Client: My minibinder covers a largely helical face of the transcription factor Pcc1, plus a neighbouring loop.

The target is: MSTKDDGVDRQYKCTIHLALPSAQCAQHLRDVISVDKEISDKVVKTISVVKSDEVVEGEEPSEARVLRIQFEATDAKMLRVSVSTTYDMMNVALKCFAEFGA

The starting binder is: QKEEKDFRKVKLLIKLLFKRAFRRLKFFPDLSDEEFRERIEKYIEAFFKIIIDLAKSAGESSSFISELKEFFDEFKDDFRNNPSPEDFEEFFRQ

Predicted structure:
Amino acid sequence: MSTKDDGVDRQYKCTIHLALPSAQCAQHLRDVISVDKEISDKVVKTISVVKSDEVVEGEEPSEARVLRIQFEATDAKMLRVSVSTTYDMMNVALKCFAEFGA
Amino acid sequence: QKEEKDFRKVKLLIKLLFKRAFRRLKFFPDLSDEEFRERIEKYIEAFFKIIIDLAKSAGESSSFISELKEFFDEFKDDFRNNPSPEDFEEFFRQ
Repeated sequence: MSTKDDGVDRQYKCTIHLALPSAQCAQHLRDVISVDKEISDKVVKTISVVKSDEVVEGEEPSEARVLRIQFEATDAKMLRVSVSTTYDMMNVALKCFAEFGA
Repeated sequence: QKEEKDFRKVKLLIKLLFKRAFRRLKFFPDLSDEEFRERIEKYIEAFFKIIIDLAKSAGESSSFISELKEFFDEFKDDFRNNPSPEDFEEFFRQ
């Protein structure tokens, strides 16, 4: 994780994990929600695709299909706006999956 | 016909994308018109890639996928040639 060091104090934080059906789906959602990164100095959004769990003895490692989104914002309003915007855009992408998935 | 129905779905999903993206990007009033336009284009590109990959996974014909790519290319050109994002949004209401 990279923290922007520009002297701005972003003490309001939130981390979201979303398990998805495939690594490709997670990569697609990451691409969509990355578009609005660094629009504002008030919020930093850090996005990665990770594995669901650590490897357990006797268990195969899962593919990386958990979308991890970390928000850091200067105030609670910007945190709420950033989180809600991210959900709105993810919901459009999820509608694409639903409309073309079956 | 299924392919015609799928094209209509694509147009409706792009319309929904525009509505959501325009509303959210307007939360940032310091965003220049050029930055606003660039972000919308990036949303369009990301969603088109999703639609193409889903069509491939669904076993759609290569000719249908080519038609989707041609539609997307024409759509991007139309958007680039219409510098007002609000005017382009209204174009989709037809």

Consultant: That face has a hydrophobic middle, including target V32, M89, V92, C96 and F97, with I39 at one end and F100 at the other. The binder's first two helices lie across it. All structures and binding outcomes here are computed predictions, not measurements.

Client: Is the binder mutant D6->R + E70->D an upgrade or a downgrade?

Consultant: Neither; the prediction is a sideways move. In helix 1, R6 keeps the contact with target F100 and adds a salt bridge to E99, but some packing elsewhere is lost. Binder position 70 makes no lasting contact either way. The start remains the running best.

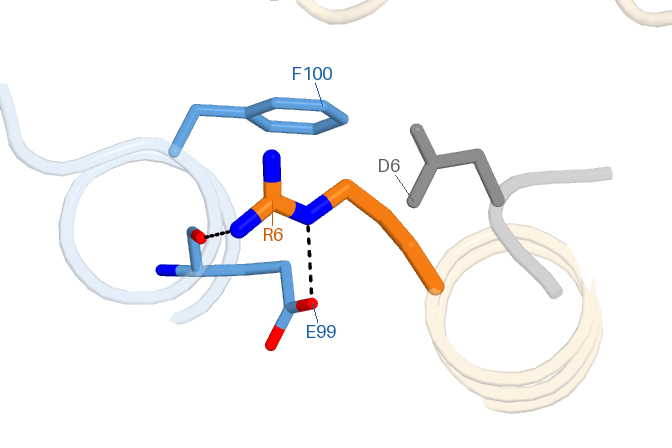
D6->R beside target E99 and F100, with the old side chain gray, the new one orange and target residues blue. The close-ups each come from a single predicted structure, whose polar contacts are dashed; the text goes by what most predictions agree on, which may be fewer bonds.

Client: Would R39->I + F47->R + I50->T + S57->N lose grip?

Consultant: Yes, its predicted grip loosens greatly, with no reliable bound arrangement. Binder F47 and I50 normally cover hydrophobic target residues including V32, C96 and F97. Burying a charge there is probably costly, though no swap is isolated.

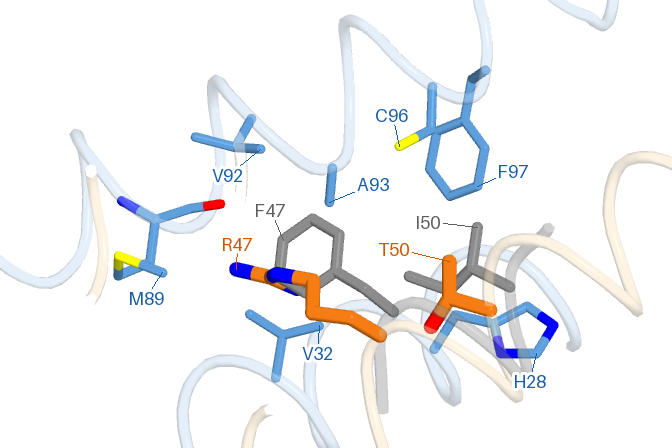
F47->R + I50->T laid onto the earlier pose, near target V32, C96 and F97.

Client: Good or bad for binding: D53->N + L54->N?

Consultant: Bad, as modelled. In helix 2, position 53 loses its hydrogen bond to target Q24. N54 bonds to the backbone of target C96, but a polar amide probably suits the F97 and F100 rings less than leucine does.

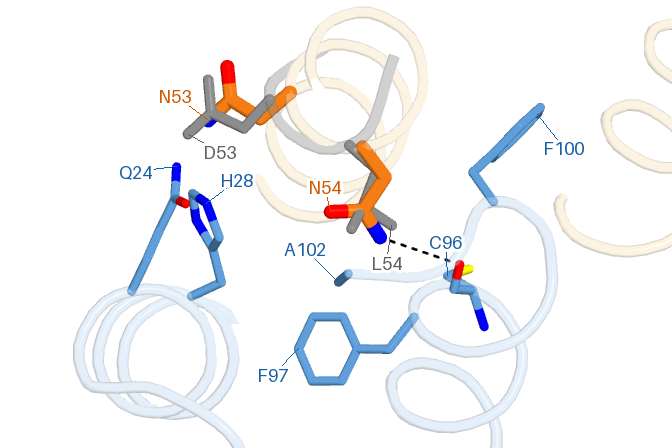
D53->N + L54->N near target Q24, H28, C96, F97 and F100.

Client: Might L17->Q + R24->S bind more poorly?

Consultant: Yes, poorer binding is expected. Binder R24 hydrogen-bonds to target S84 and T85 and pairs with D88; the short serine merely rests against T85. Binder Q17 also brings a polar group against target V92, so either swap could contribute.

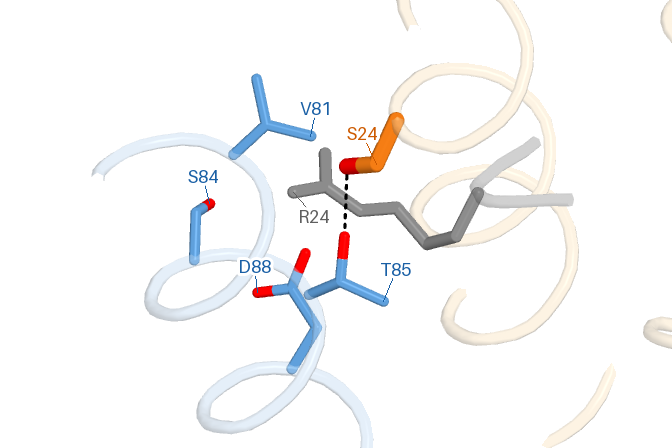
R24->S near target S84, T85 and D88.

Client: True or false: D6->P + R20->Y would favor binding over the running best.

Consultant: False; it is predicted to disfavor binding. Binder Y20 keeps target V92 and adds D88, while P6 only grazes target F100. Proline may also unsettle helix 1.

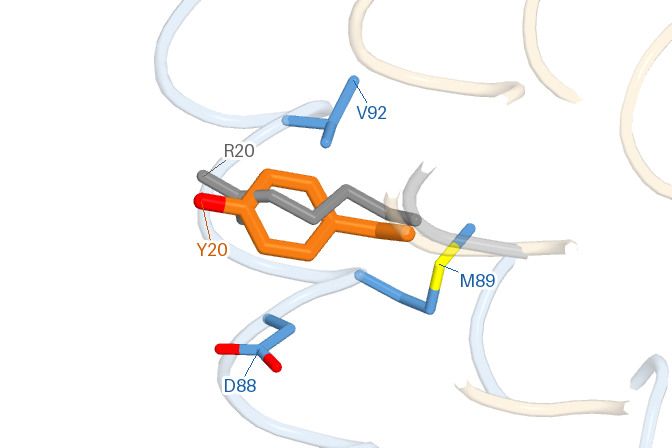
R20->Y near target D88, M89 and V92.

Client: Upgrade or downgrade: L13->A + L17->G + F27->L + Y43->F?

Consultant: A large predicted downgrade, with the binder shifting position. A13 gives up most of leucine's packing against target K95, C96 and F100, and binder L27 loses target V81. Binder F43 still covers target V35 and M89, so I suspect the trimming of helix 1.

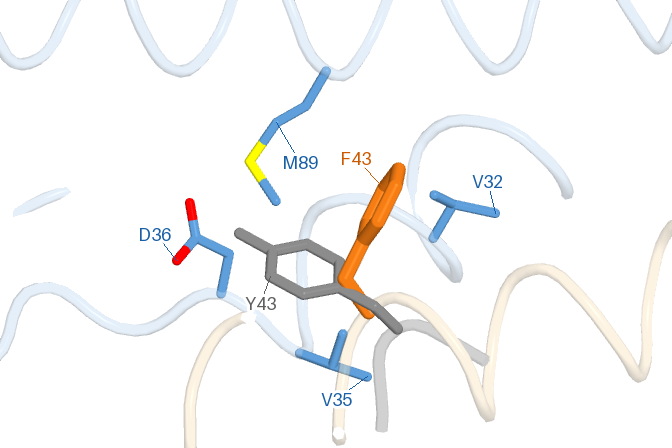
Y43->F near target V32, V35 and M89.

Client: If K9->Y + K42->Y + Y43->L + F47->L were made, would it lose grip?

Consultant: Yes, severely in the prediction, which finds no dependable placement. The swaps remove a salt bridge to target E99 and the rings over target V32, V35 and M89. Leucines may underfill that space.

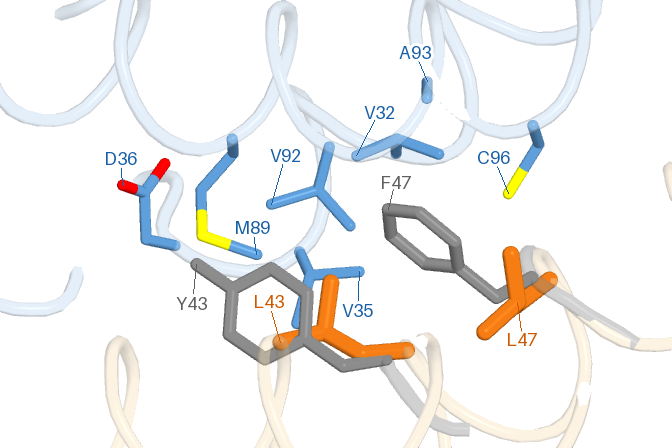
Y43->L + F47->L laid onto the earlier pose, near target V32, V35 and M89.

Client: Is A46->L + I50->L good or bad?

Consultant: Neither, by the prediction. These helix 2 leucines keep the old contacts and add target D31 and C96, while some packing on target F100 disappears. Extra local contact need not help overall, and the start stays the running best.

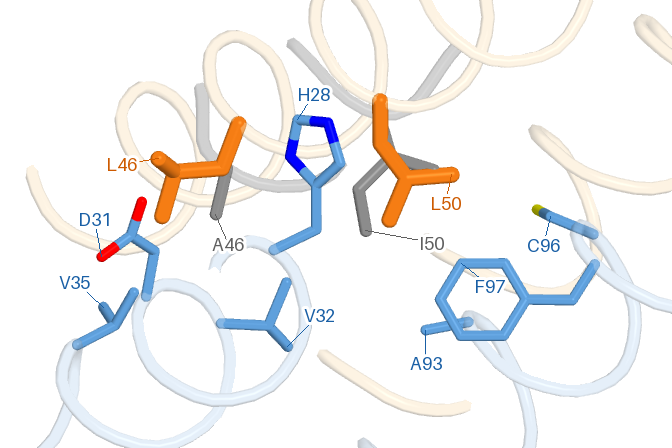
A46->L + I50->L near target H28, D31, V32 and C96.

Client: Should I expect poorer binding from R23->H + K42->F + Y43->S + A58->I?

Consultant: Yes, far poorer binding is expected, and no trustworthy complex emerges. Binder R23 normally pairs with target D88, and binder Y43 covers target V35 and M89. Serine could leave a gap, but the cause is unresolved.

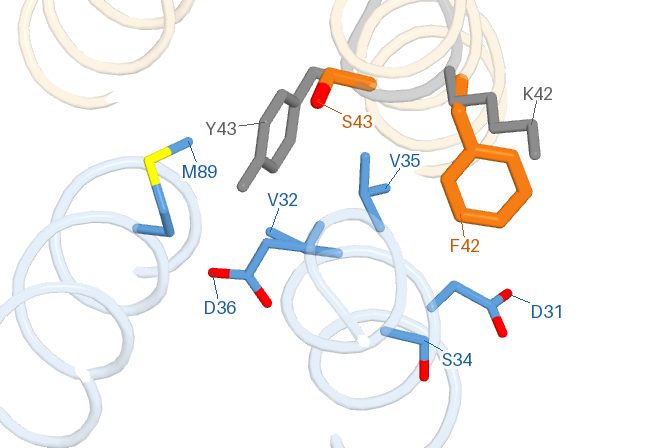
K42->F + Y43->S laid onto the earlier pose, near target V35 and M89.

Client: True or false: R20->Y + L31->Y would favor binding.

Consultant: False; modelled binding is weaker. Y20 again touches target D88 and V92. In the binder's loop, Y31 keeps target I39, but binder R39 loses both I39 and its hydrogen bond to the target K37 backbone. The larger ring may displace it.

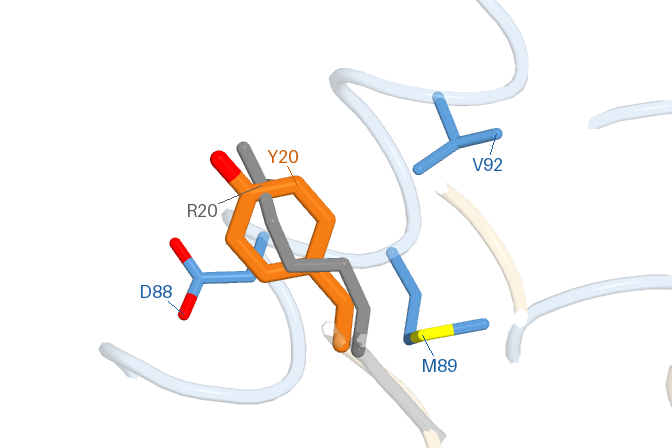
R20->Y beside target D88 and V92.

Client: Is L31->I + I50->V an upgrade or a downgrade?

Consultant: A predicted downgrade. Binder V50 keeps target H28 and F97 and adds V32, but binder I31 scarcely reaches target I39. That slip, or lost helix 1 contacts with target K95 and F100, may be responsible.

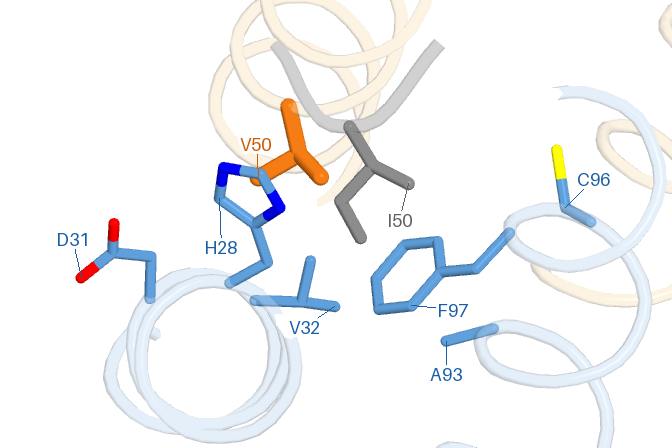
I50->V near target H28, V32 and F97.

Client: Would R24->K + K42->E loosen the grip?

Consultant: Yes, the computed grip is much looser. Binder K24 pairs with target D36 instead of D88, loses arginine's hydrogen bonds and approaches the target's positive K45. Binder E42 trades packing against target V35 for a salt bridge to K37. The new charge pairs apparently fail to cover the losses.

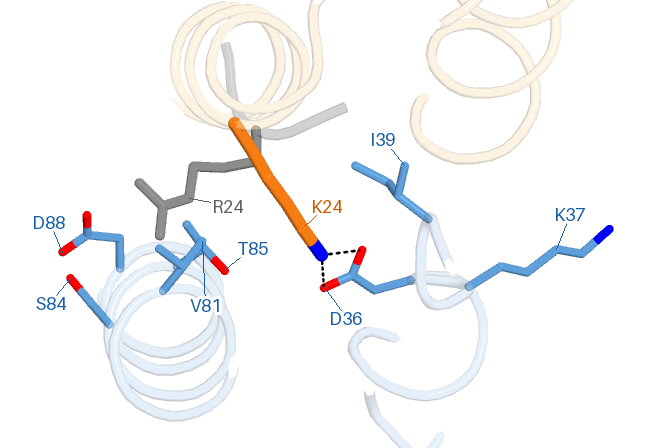
R24->K near target D36, T85 and D88.

Client: Good or bad for binding: L17->Y + R24->K + D30->E + Y43->H?

Consultant: Good, the prediction says, and this mutant becomes the running best. Where L17 hardly reaches the target, Y17 lies against target V32, M89 and A93. Binder H43 gives up target M89 but hydrogen-bonds to D36, which also pairs with binder K24. Binder E30 just brushes target S40. Filling the hydrophobic middle while satisfying D36 plausibly helps, but no swap earns the credit alone.

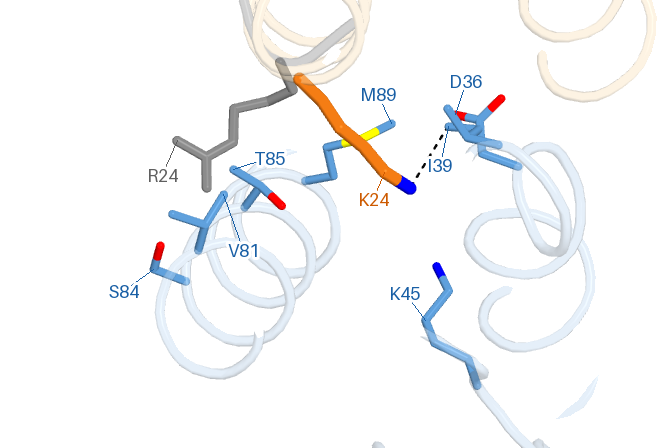
R24->K near target D36, K45, T85 and M89.

Client: On that new running best, might F28->W + L68->H bind more poorly?

Consultant: Yes, much poorer binding is expected. Binder W28 keeps target I39 and S40 and adds V43 and M78, while position 68 skims target F100 either way. The contacts don't explain so large a drop; histidine might disturb the packing of helix 3.

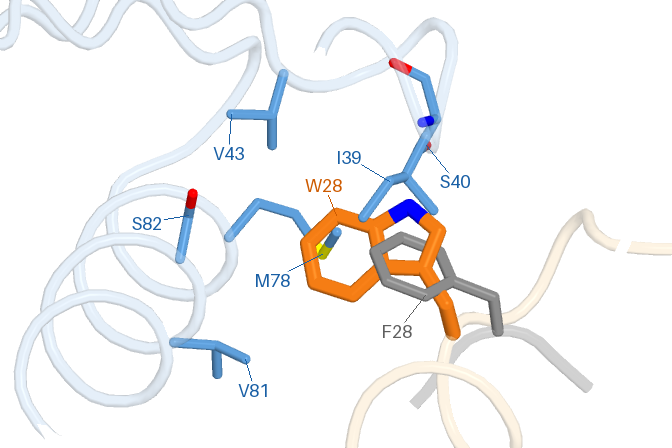
F28->W near target I39, S40, V43 and M78.

Client: True or false: Y17->L + F27->S + F28->N + I51->V would favor binding.

Consultant: False; it is predicted to disfavor binding strongly. Binder L17 loses target V32 and A93, S27 abandons target V81 and T85, and N28 barely reaches target I39. Removing these rings together probably strips away too much hydrophobic cover.

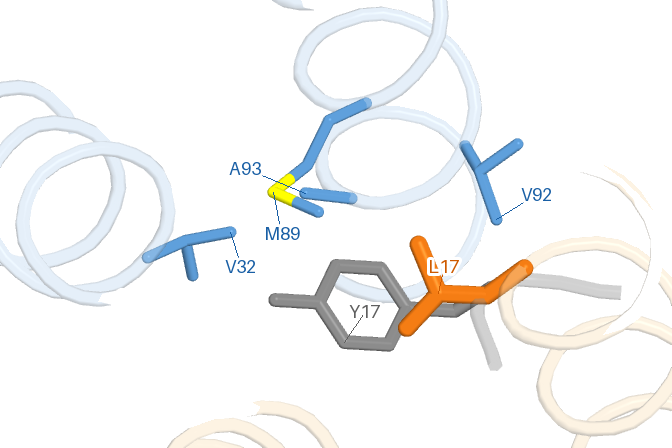
Y17->L near target V32, M89, V92 and A93.

Client: Upgrade or downgrade: K9->F + K24->E?

Consultant: A steep downgrade, as computed. F9 still touches target E99 but cannot form lysine's salt bridge. Binder E24 pairs with target K45, yet sits near the negative D36. Both swaps remove a positive partner from an acidic target residue, a likely cost.

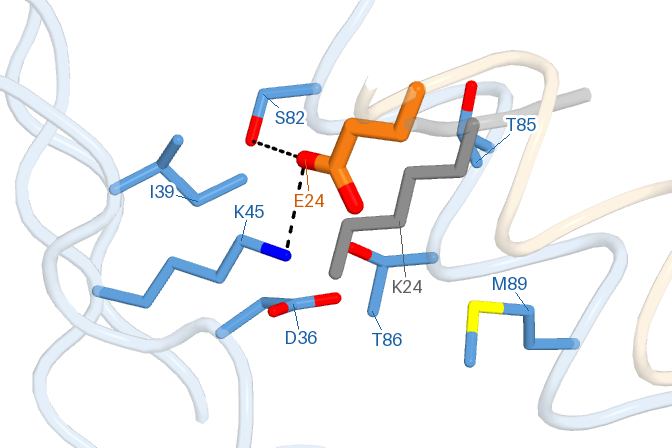
K24->E near target D36, K45 and T85.

Client: Would Y17->L + I50->V lose grip?

Consultant: Yes, its modelled grip loosens. V50 adds target V32, but binder L17 loses target V32 and M89, and binder F47 slips off target A93 and C96. The tyrosine may help organize the central packing.

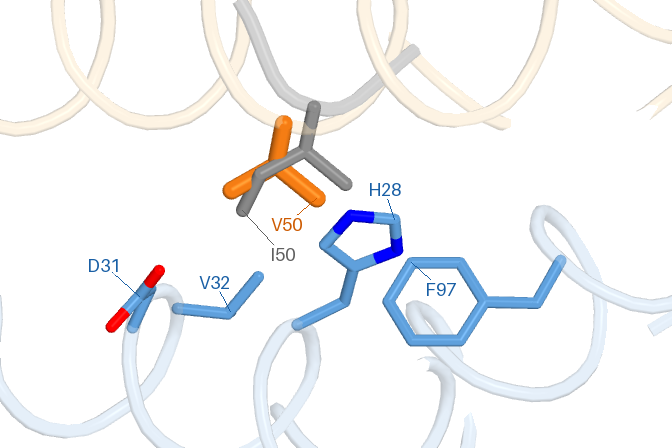
I50->V beside target H28, V32 and F97.

Client: Good or bad: I50->V + I51->V?

Consultant: Good; predicted binding improves, and both swaps are kept. V50 adds target V32, while V51 releases target F97 but keeps F100. Binder Y17 now also touches target V92 and hydrogen-bonds to the V32 backbone. Smaller side chains may let helix 2 settle better, though neither swap appears alone, and each also occurs in poorer mutants.

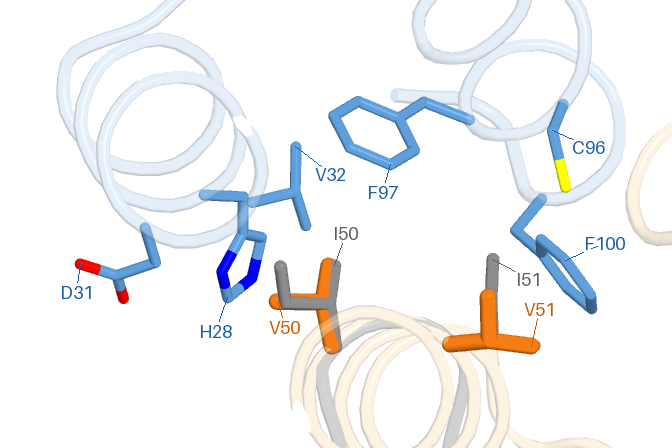
I50->V + I51->V near target H28, V32, F97 and F100.

Client: Which design is best overall?

Consultant: That last mutant, predicted to bind far better than the start. It carries L17->Y + R24->K + D30->E + Y43->H + I50->V + I51->V.

Its sequence is: QKEEKDFRKVKLLIKLYFKRAFRKLKFFPELSDEEFRERIEKHIEAFFKVVIDLAKSAGESSSFISELKEFFDEFKDDFRNNPSPEDFEEFFRQ

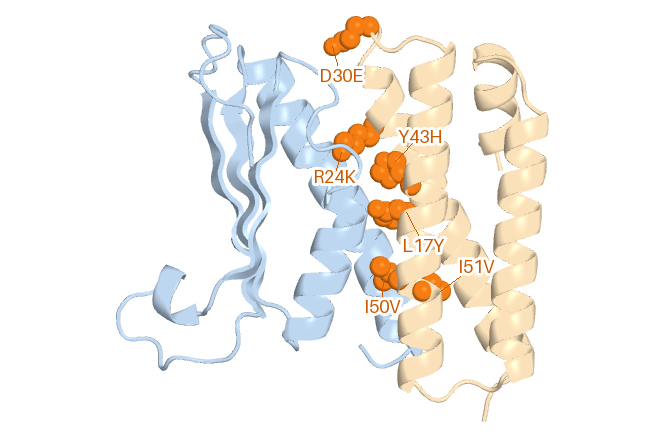
The final complex, with the target pale blue, the binder pale orange and side chains that differ from the start as orange spheres.

Client: So what does this target want from a binder?

Consultant: The predictions favor aromatic rings at binder positions 17 and 47, over the patch around target V32, M89 and A93. They favor aliphatic residues at 50, 51 and 54 against target F97 and F100, with paired valines at 50 and 51 working alongside Y17. At the other end, they favor keeping binder F27, F28 and L31 against target V81 and I39.

Around the rim, the favored design offers binder K9 to target E99, H43 to target D36 and D53 to target H28. Position 24 seems to suit a long, positive side chain, although the final lysine lies against target T85 and M89 without its D36 salt bridge.

The predictions discourage charged or small polar residues at the hydrophobic positions, trimming helix 1, and an acid at 24. Because every mutant combines swaps, these preferences are inferences from combinations.